Interviewer: A tryptophan in a loop of the target stands out at this site. It belongs to a bacterial cupin domain-containing protein, and the binder facing it is a nanobody. What are the starting sequences?
The target: MKEINSINIMEKFSLFENEWTPHIIGELNEQYVKLCKLKNDFVWHSHENEDELFMVFKGTLLMDFRDGRTVEVKEGEILIVPKGVEHRPHTNGEIVFNLLFEPKISNYSPSAKTLVVTLCQHFKH
The starting nanobody, the first baseline: EVQLVESGGGLVQPGGSLRLSCAASGYTFRFFAFGWYRQAPGKGREFVAAITNGGSTLYADSVKGRFTISRDNSKNTVYLQMNSLRAEDTAVYYCAAVLIMSLSDLYWGQGTQVTVSS

Predicted starting complex, target first:
């Protein structure tokens, strides 16, 4: 039975302490809604096939780009990183509560999908 | 950028054991989940085992109880301990990595051959 209920985002953040680990809280239109606690530096990366939205609920996210810019994303702000754009999220030692929207993993071969689908199910809340 | 190098494959008799290693470099190891896949000649790659960044493990039914995946963050290495090997385990074994935050950036090693025969 499919239920339609509100999702309290801050309650979902209270369910985990790990950093840089996505936690899937919902799905819409072939996209996952993910929460992630961010602290310190992540790695440079890009996404060939998808845009990615970052929305900050607590703290200030710092987003580095290869042209030398750092974009601050403050509480209540969003940042959309287009496909193919290399970026590096980081913080200045604080823990940032971040929501991610991005497409499900639809463009992998069947064998590659098994690993990623399995991991997505593991991280659902 | 991310490089995965498998080792530890070889020829082994049925019932024997092998330990595969996957050395990861190029990115910070703790930001990846890892998996092992295998491919027998003429077949597609099939899932064997996975380990999350937090250490949780998942296995294909065909290997449960015989294979163990583990990771050593201090050595940037993922292991697959294979016990009670059978002829049907003969395959090229591939290490795979996925960048954990996105779960969309998948990287593959070059593979290591495991042959189980008398």
């Amino acid at each position: 039975m499919k239920e339609i209920n509100s999702i309290n985002i801050m309650e979902k953040f209270s369910l985990f302490e790990n950093e840089w680990t996505p936690h899937i809280i919902g799905e819409l239109n072939e996209q996952y809604v993910k929460l992630c606690k961010l602290k310190n530096d992540f790695v440079w990366h890009s996404h060939e096939n998808e845009d990615e939205l970052f929305m900050v609920f607590k703290g200030t996210l710092l987003m580095d780009f290869r042209d030398g810019r750092t974009v601050e994303v403050k509480e209540g702000e969003i940042l959309i990183v287009p496909k193919g754009v290399e970026h590096r999220p980081h913080t200045n030692g604080e823990i940032v509560f971040n929501l991610l929207f991005e497409p499900k993993i639809s463009n992998y071969s069947p064998s590659a999908k098994t690993l990623v689908v399995t991991l997505c199910q593991h991280f659902k809340h | 950028e991310v490089q995965l190098v498998e080792s530890g494959g070889g020829l082994v008799q049925p019932g024997g054991s092998l330990r595969l290693s996957c050395a990861a470099s190029g990115y910070t190891f703790r930001f990846f989940a890892f998996g092992w896949y295998r491919q027998a000649p003429g077949k597609g790659r099939e899932f064997v085992a996975a380990i999350t960044n937090g250490g949780s493990t998942l296995y294909a039914d065909s290997v449960k109880g015989r294979f163990t995946i583990s990771r050593d963050n201090s050595k940037n290495t993922v292991y697959l301990q294979m016990n009670s090997l059978r002829a049907e385990d003969t395959a090229v074994y591939y290490c795979a990595a996925v960048l954990i935050m996105s779960l969309s950036d998948l990287y593959w090693g070059q593979g290591t051959q495991v042959t189980v025969s008398s």

Designer: Numbering runs sequentially along each chain. That tryptophan is the target's Trp20, with the target's Phe42 and Val43 nearby. The binder's Phe31, in the first CDR loop, touches all three, while Met101, in the third, reaches Trp20, Cys36 and Phe42. Every structure here is modelled, and every change in binding is a computed score on a predicted interface, not a measurement.

Interviewer: Start with the first loop: Phe31Ile + Phe34Lys. What happens?

Designer: This variant scores far below the baseline, which stays. Phe31 lies against the target's Trp20, Phe42 and Val43, whereas Phe34 only grazes Leu115. The model finds no reliable placement for the variant, so there are no new contacts to compare. Lysine's charge may suit this greasy setting poorly, but the two replacements aren't separated.

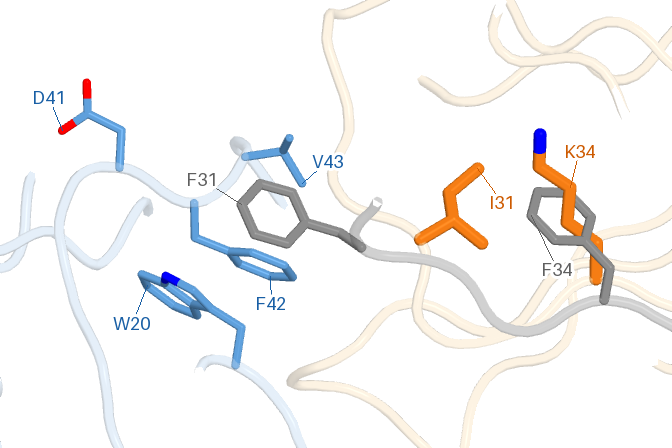
Phe31Ile + Phe34Lys near the target's Trp20, Asp41, Phe42 and Val43, with the old side chains gray, the new ones orange and the target's residues blue. Each close-up shows one of several predicted models, with close polar atoms joined by dashes; a bond that most other predictions lack is treated as absent in the text.

Interviewer: Now the third loop, with Ile100Leu + Met101Phe. Does the larger ring change the score?

Designer: The variant scores level with the baseline, so nothing is carried forward. Residue 100 trades the target's Phe123 for Pro22 and Leu119. Phe101 keeps Met101's contacts and adds the target's Leu38, Phe54, Pro89 and Leu100. Elsewhere, Ala33, Phe47 and Thr52 each lose a contact, which may offset the gain.

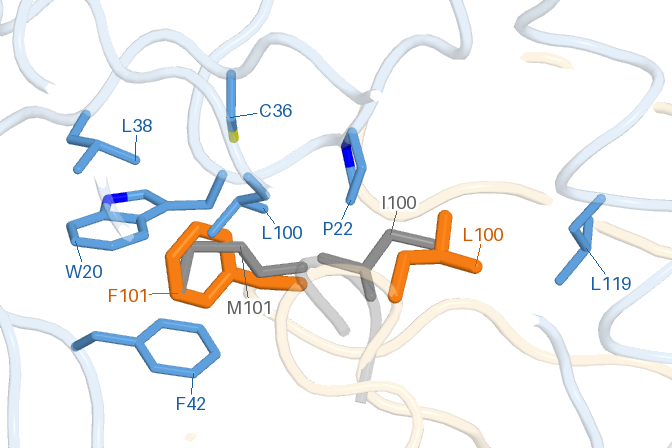
Ile100Leu + Met101Phe beside the target's Trp20, Pro22, Cys36, Leu38, Phe42, Leu100 and Leu119.

Interviewer: What about Phe31Leu + Ser102Ile, still on the starting design?

Designer: Again the score is level, and the baseline stands. Leu31 keeps the target's Trp20 and Phe42 but loses Val43. Ser102, in the third loop, gives up a backbone hydrogen bond to the target's Lys34; Ile102 instead lies against Phe42 and His45. A polar contact is exchanged for greasy ones, with no clear net effect.

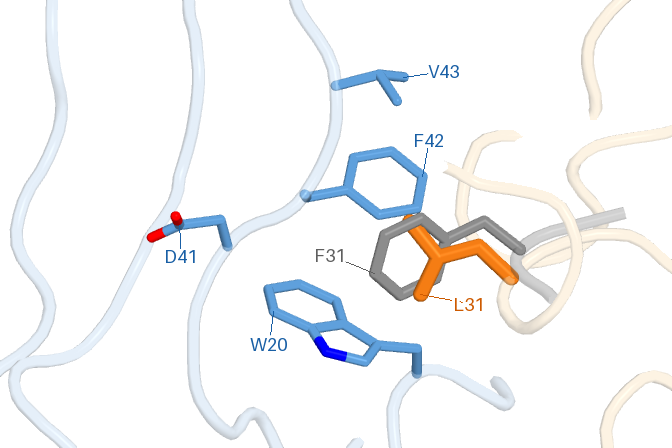
Phe31Leu near the target's Trp20, Asp41, Phe42 and Val43.

Interviewer: Keep Phe31, then, and try Ser102Ile + Leu103Phe.

Designer: This one scores above the baseline and replaces it. Ile102 meets the target's Phe42, His45 and His47. Leu103 had touched Pro22, Leu119, Cys120 and Phe123; Phe103 keeps Pro22 and Cys120, and adds Tyr32, Lys34, Ile105 and Val116, plus a backbone hydrogen bond to Tyr108. The broader aromatic surface plausibly helps, though the pair is not separated.

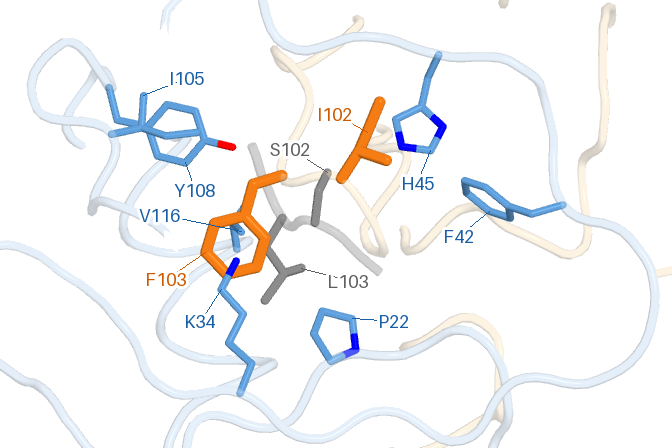
Ser102Ile + Leu103Phe among the target's Pro22, Lys34, Phe42, His45, Ile105, Tyr108 and Val116.

Interviewer: With Ile102 and Phe103 in the baseline, how does Gly54Ala + Ile102His + Phe103Gly fare?

Designer: It scores below the baseline, so all three are dropped. Position 54, in the second CDR loop, hardly meets the target's Asn18 either way. His102 hydrogen-bonds to the target's His47 and also touches Glu102, but leaves Phe42 and His45. Gly103 retains only the backbone hydrogen bond to Tyr108. Losing the ring's greasy surface is a likely cost, but the variant cannot assign blame.

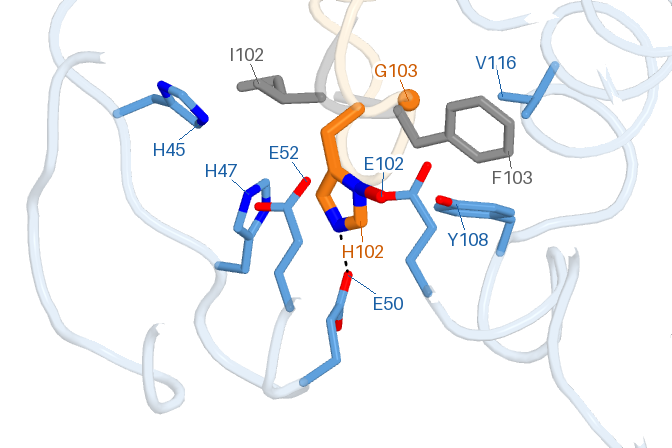
Ile102His + Phe103Gly near the target's His45, His47, Glu50, Glu52, Glu102, Tyr108 and Val116.

Interviewer: Next comes a triple: Ile100Leu + Met101Phe + Leu106Thr.

Designer: It scores far above the baseline and becomes the new one. Leu100 keeps the target's Pro22 and Leu119 and swaps Cys120 for Phe123; Phe101 touches the same residues Met101 did. Leu106, late in the third loop, lay on Ser111, Ala112 and Leu115. Thr106 instead makes a backbone-to-backbone hydrogen bond with Ala112, and its side chain bonds to the backbone of Thr114 and Leu115. The binder's Tyr37 also gains hydrogen bonds to Thr114's backbone and to Thr118. The new polar contacts may explain the jump, but no variant isolates Thr106.

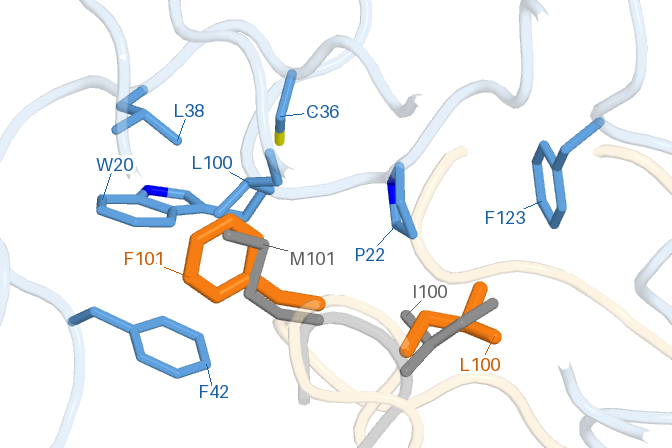
Ile100Leu + Met101Phe beside the target's Trp20, Pro22, Cys36, Leu38, Phe42, Leu100 and Phe123.

Interviewer: Those three are now carried forward. What does Phe101Met + Ser104Tyr do?

Designer: The score falls far below the baseline, which holds. Met101 loses the target's Leu38 and gains Pro22. Ser104 had only light contact; Tyr104 touches His47 and bonds to the backbone of Ser46. Meanwhile Thr106 loses its bond to Leu115's backbone. The bulky Tyr104 may disturb its neighbours, but Phe101Met could contribute too.

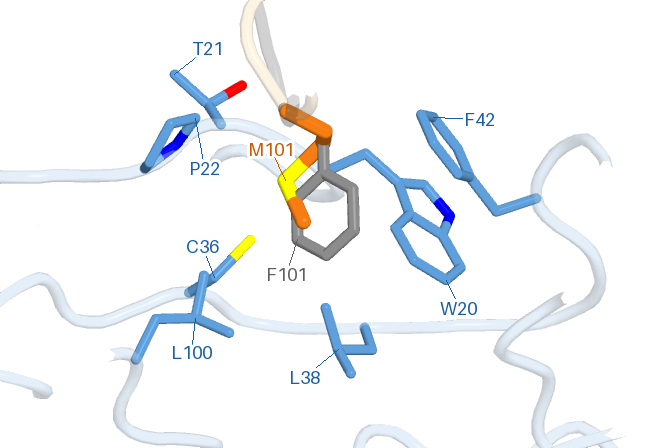
Phe101Met near the target's Trp20, Thr21, Pro22, Cys36, Leu38, Phe42 and Leu100.

Interviewer: And Asn53Ala + Phe101Ile + Phe103Tyr?

Designer: Far below the baseline again, so none is kept. Asn53, in the second loop, had bonded to the target's Thr21 and to Glu19's backbone; Ala53 has no lasting contact. Ile101 loses Leu38 and Leu100 while gaining Pro22. Tyr103 still covers Tyr32, Lys34, Ile105 and Val116. The lost polar contacts at 53 and the missing ring at 101 are both plausible costs.

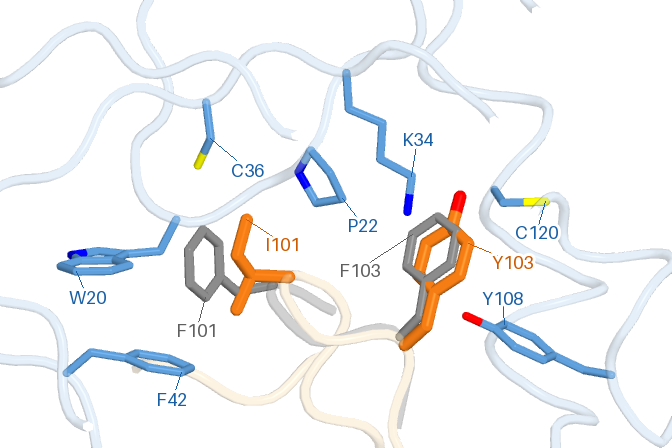
Phe101Ile + Phe103Tyr near the target's Trp20, Pro22, Lys34, Cys36, Phe42, Tyr108 and Cys120.

Interviewer: Take Phe103Tyr again, this time as Leu58Phe + Phe103Tyr.

Designer: This pairing scores above the baseline and takes its place. Leu58, just after the second loop's tip, scarcely meets the target's Thr118, whereas Phe58 lies against Leu119, His122 and Phe123. Tyr103 keeps Pro22, Tyr32, Lys34 and Val116, along with its backbone hydrogen bond to Lys113, but loses Ile105. The added aromatic surface at 58 is a reasonable explanation, not an isolated one.

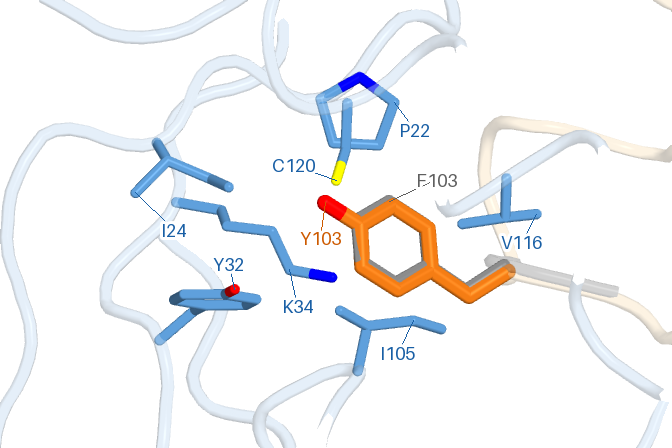
Phe103Tyr among the target's Pro22, Ile24, Tyr32, Lys34, Ile105, Val116 and Cys120.

Interviewer: Now that Phe58 and Tyr103 are in the baseline, what follows from Phe58Leu + Leu100Ala + Phe101Glu?

Designer: The variant scores far below the baseline and is set aside. It gives up Phe58's contacts, Leu100's hold on the target's Leu119, and Phe101's place among Trp20, Cys36, Leu38, Phe42 and Leu100. No dependable placement emerges. A charged glutamate probably fits that greasy pocket badly, though all three replacements remove something.

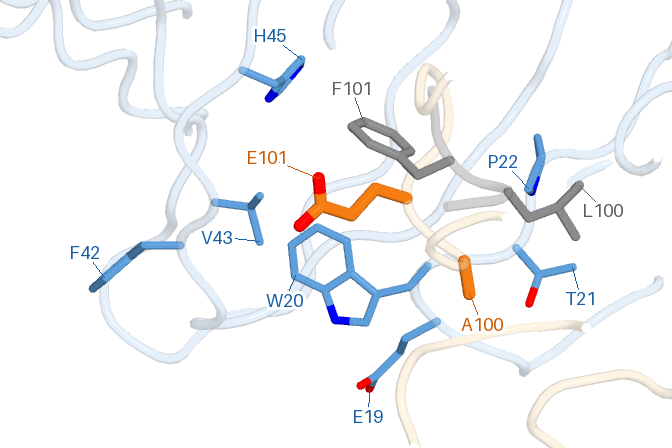
Leu100Ala + Phe101Glu near the target's Glu19, Trp20, Thr21, Pro22, Phe42, Val43 and His45.

Interviewer: How about two small replacements, Ser104Thr + Thr106Ala?

Designer: The score lands far below the baseline. Residue 104 has only slight contact before and after. Ala106 touches the target's Ala112 but loses every hydrogen bond Thr106 made, and Tyr37 loses its bond to Thr114's backbone. Alanine's side chain cannot hydrogen-bond, a likely part of the cost. The baseline is unchanged.

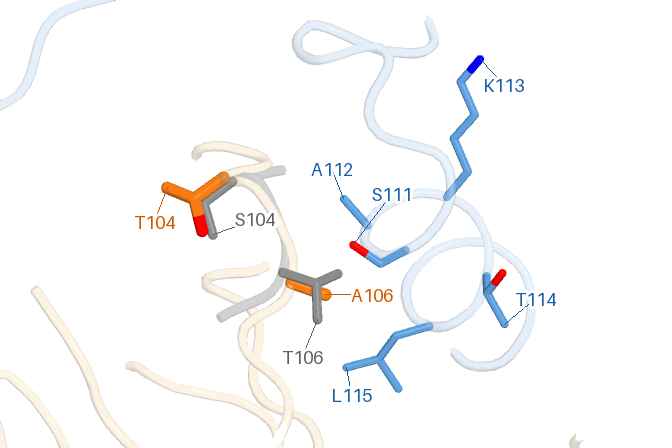
Ser104Thr + Thr106Ala along the target's Ser111, Ala112, Lys113, Thr114 and Leu115.

Interviewer: Does a greasy side chain do better there, in Leu99Gly + Thr106Leu?

Designer: No; it scores far below the baseline, and the predicted pose shifts. Leu99 brushes the target's Phe42 and Val43, while Gly99 has no steady contact. Leu106 touches Ala112 without Thr106's hydrogen bonds, and Tyr37 moves from Thr114 and Thr118 to Ser111. Losing polar partners at 106 fits the drop, but Gly99 may matter as well.

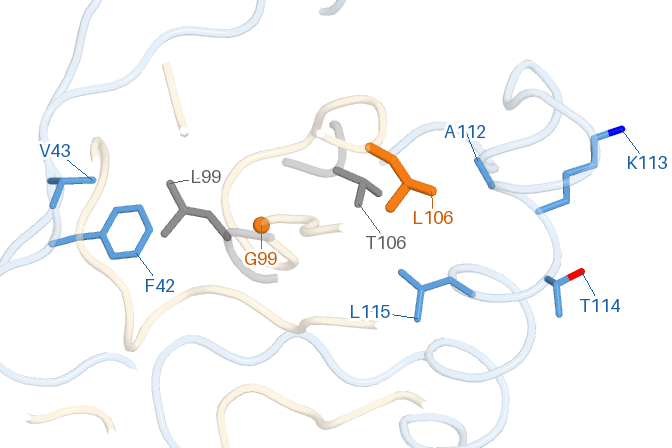
Leu99Gly + Thr106Leu near the target's Phe42, Val43, Ala112, Lys113, Thr114 and Leu115.

Interviewer: Try that leucine with a different partner: Tyr103Leu + Thr106Leu.

Designer: This also scores far below the baseline, so Tyr103 and Thr106 remain. Leu103 keeps the target's Lys34 and picks up Ile105, but loses Pro22, Tyr32 and Val116. Leu106 rests on Ser111, Ala112 and Leu115, again without the hydrogen bonds. Less aromatic surface and fewer polar contacts both fit the result.

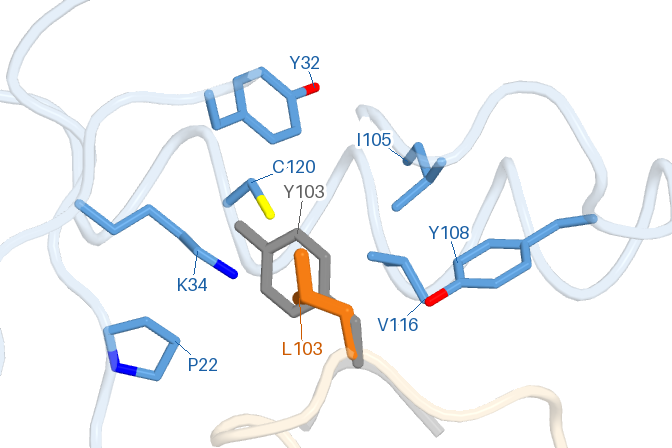
Tyr103Leu among the target's Pro22, Tyr32, Lys34, Ile105, Tyr108, Val116 and Cys120.

Interviewer: What does Leu100Thr + Asp105Tyr change?

Designer: It scores far below the baseline, with no trustworthy placement. Beforehand, Leu100 touches the target's Leu119, and Asp105 forms a salt bridge with Lys113. Tyrosine cannot supply aspartate's negative charge, a plausible loss, but Leu100Thr is changed alongside it. The baseline stays put.

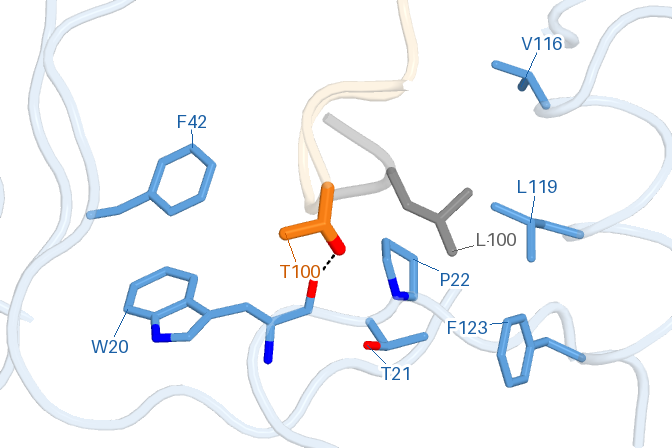
Leu100Thr near the target's Trp20, Thr21, Pro22, Phe42, Val116, Leu119 and Phe123.

Interviewer: Phe58Tyr + Thr106Tyr puts a hydroxyl at both positions. Is that enough?

Designer: Not by the predictions: it scores far below the baseline. Tyr58 keeps the target's Leu119 and His122 but loses Phe123. Tyr106 gains broad contact and bonds to the backbone of Ala112 and Val116, yet Thr106's bonds to Thr114 and Leu115 vanish, as does Asp105's salt bridge. Tyrosine's size may upset this edge, so a polar group alone doesn't suffice.

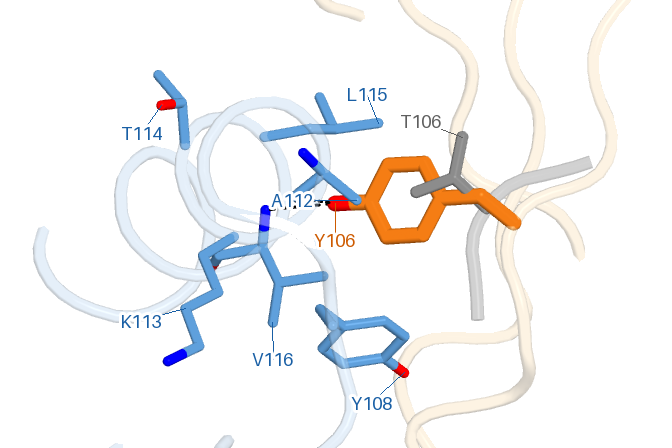
Thr106Tyr along the target's Tyr108, Ala112, Lys113, Thr114, Leu115 and Val116.

Interviewer: And Phe58Gln + Asp105Trp?

Designer: Far below once more, leaving the baseline intact. Gln58 bonds to the target's His122 but loses Leu119 and Phe123. Trp105 meets His45 in place of the salt bridge with Lys113. Lost greasy contact at 58 and lost charge at 105 both fit, without being separable.

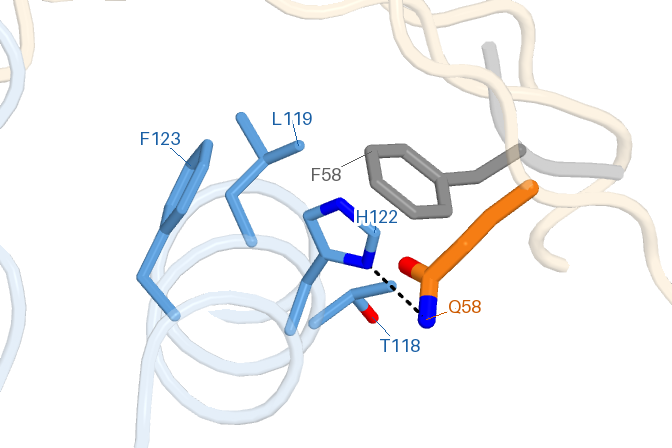
Phe58Gln near the target's Thr118, Leu119, His122 and Phe123.

Interviewer: Back to the first loop: Phe31Leu + Ala33Lys + Leu99Pro.

Designer: The variant scores far below the baseline and has no reliable placement. Phe31 had touched the target's Trp20, Asp41, Phe42 and Val43; Ala33 and Leu99 had only light contacts. Lysine's charge near greasy Leu115 and Leu119 is a possible problem, but the contacts cannot settle it.

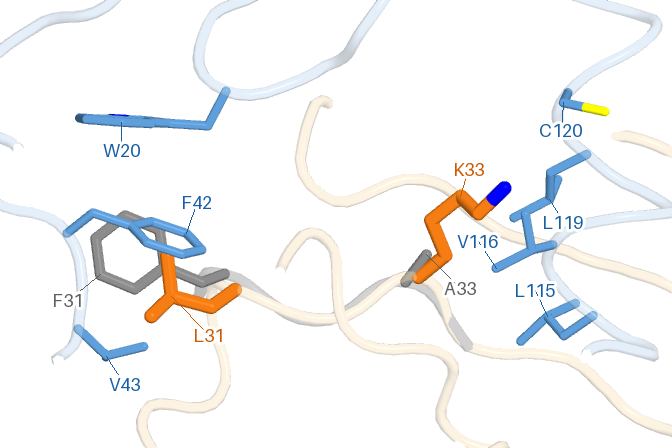
Phe31Leu + Ala33Lys, laid onto the earlier design's pose, near the target's Trp20, Phe42, Val43, Leu115, Val116, Leu119 and Cys120.

Interviewer: Which design stands at the end?

Designer: The Leu58Phe + Phe103Tyr variant, which also carries Leu100, Phe101, Ile102 and Thr106. It scores far above the starting design, and its predicted interface is confident, though real binding remains unknown.
The final nanobody: EVQLVESGGGLVQPGGSLRLSCAASGYTFRFFAFGWYRQAPGKGREFVAAITNGGSTFYADSVKGRFTISRDNSKNTVYLQMNSLRAEDTAVYYCAAVLLFIYSDTYWGQGTQVTVSS

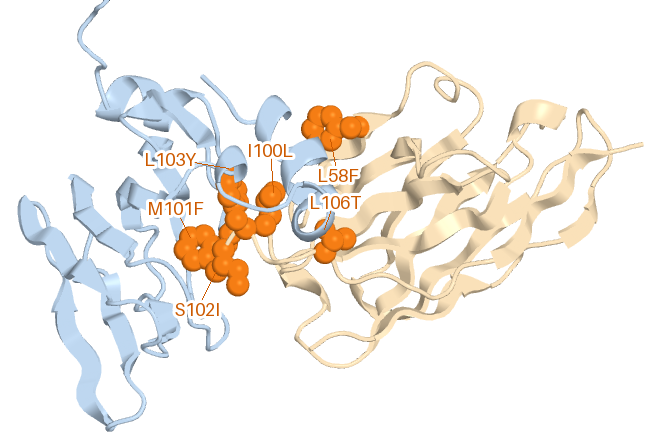
The whole complex, with the target pale blue, the binder pale orange and the side chains that differ from the start as orange spheres.

Interviewer: So what does this target want from a binder?

Designer: The predictions favor aromatic side chains at 31 and 101 around the target's Trp20 and Phe42, though Leu31 and Met101 each score level in one early comparison. They favor a ring at 103, either Phe or Tyr, and Phe at 58 against Leu119, His122 and Phe123. Leu100 and Ile102 add greasy contact. At 106, threonine looks best: alanine, leucine and tyrosine all appear in variants far below the baseline, always with another replacement. Asn53 and Asp105 offer polar and charged partners worth keeping, and Ser104 is safest left small. What to avoid is charge in the greasy areas: Lys33, Lys34 and Glu101 all occur in variants without a reliable placement. Because every variant combines replacements, these are leanings, not proofs for single positions.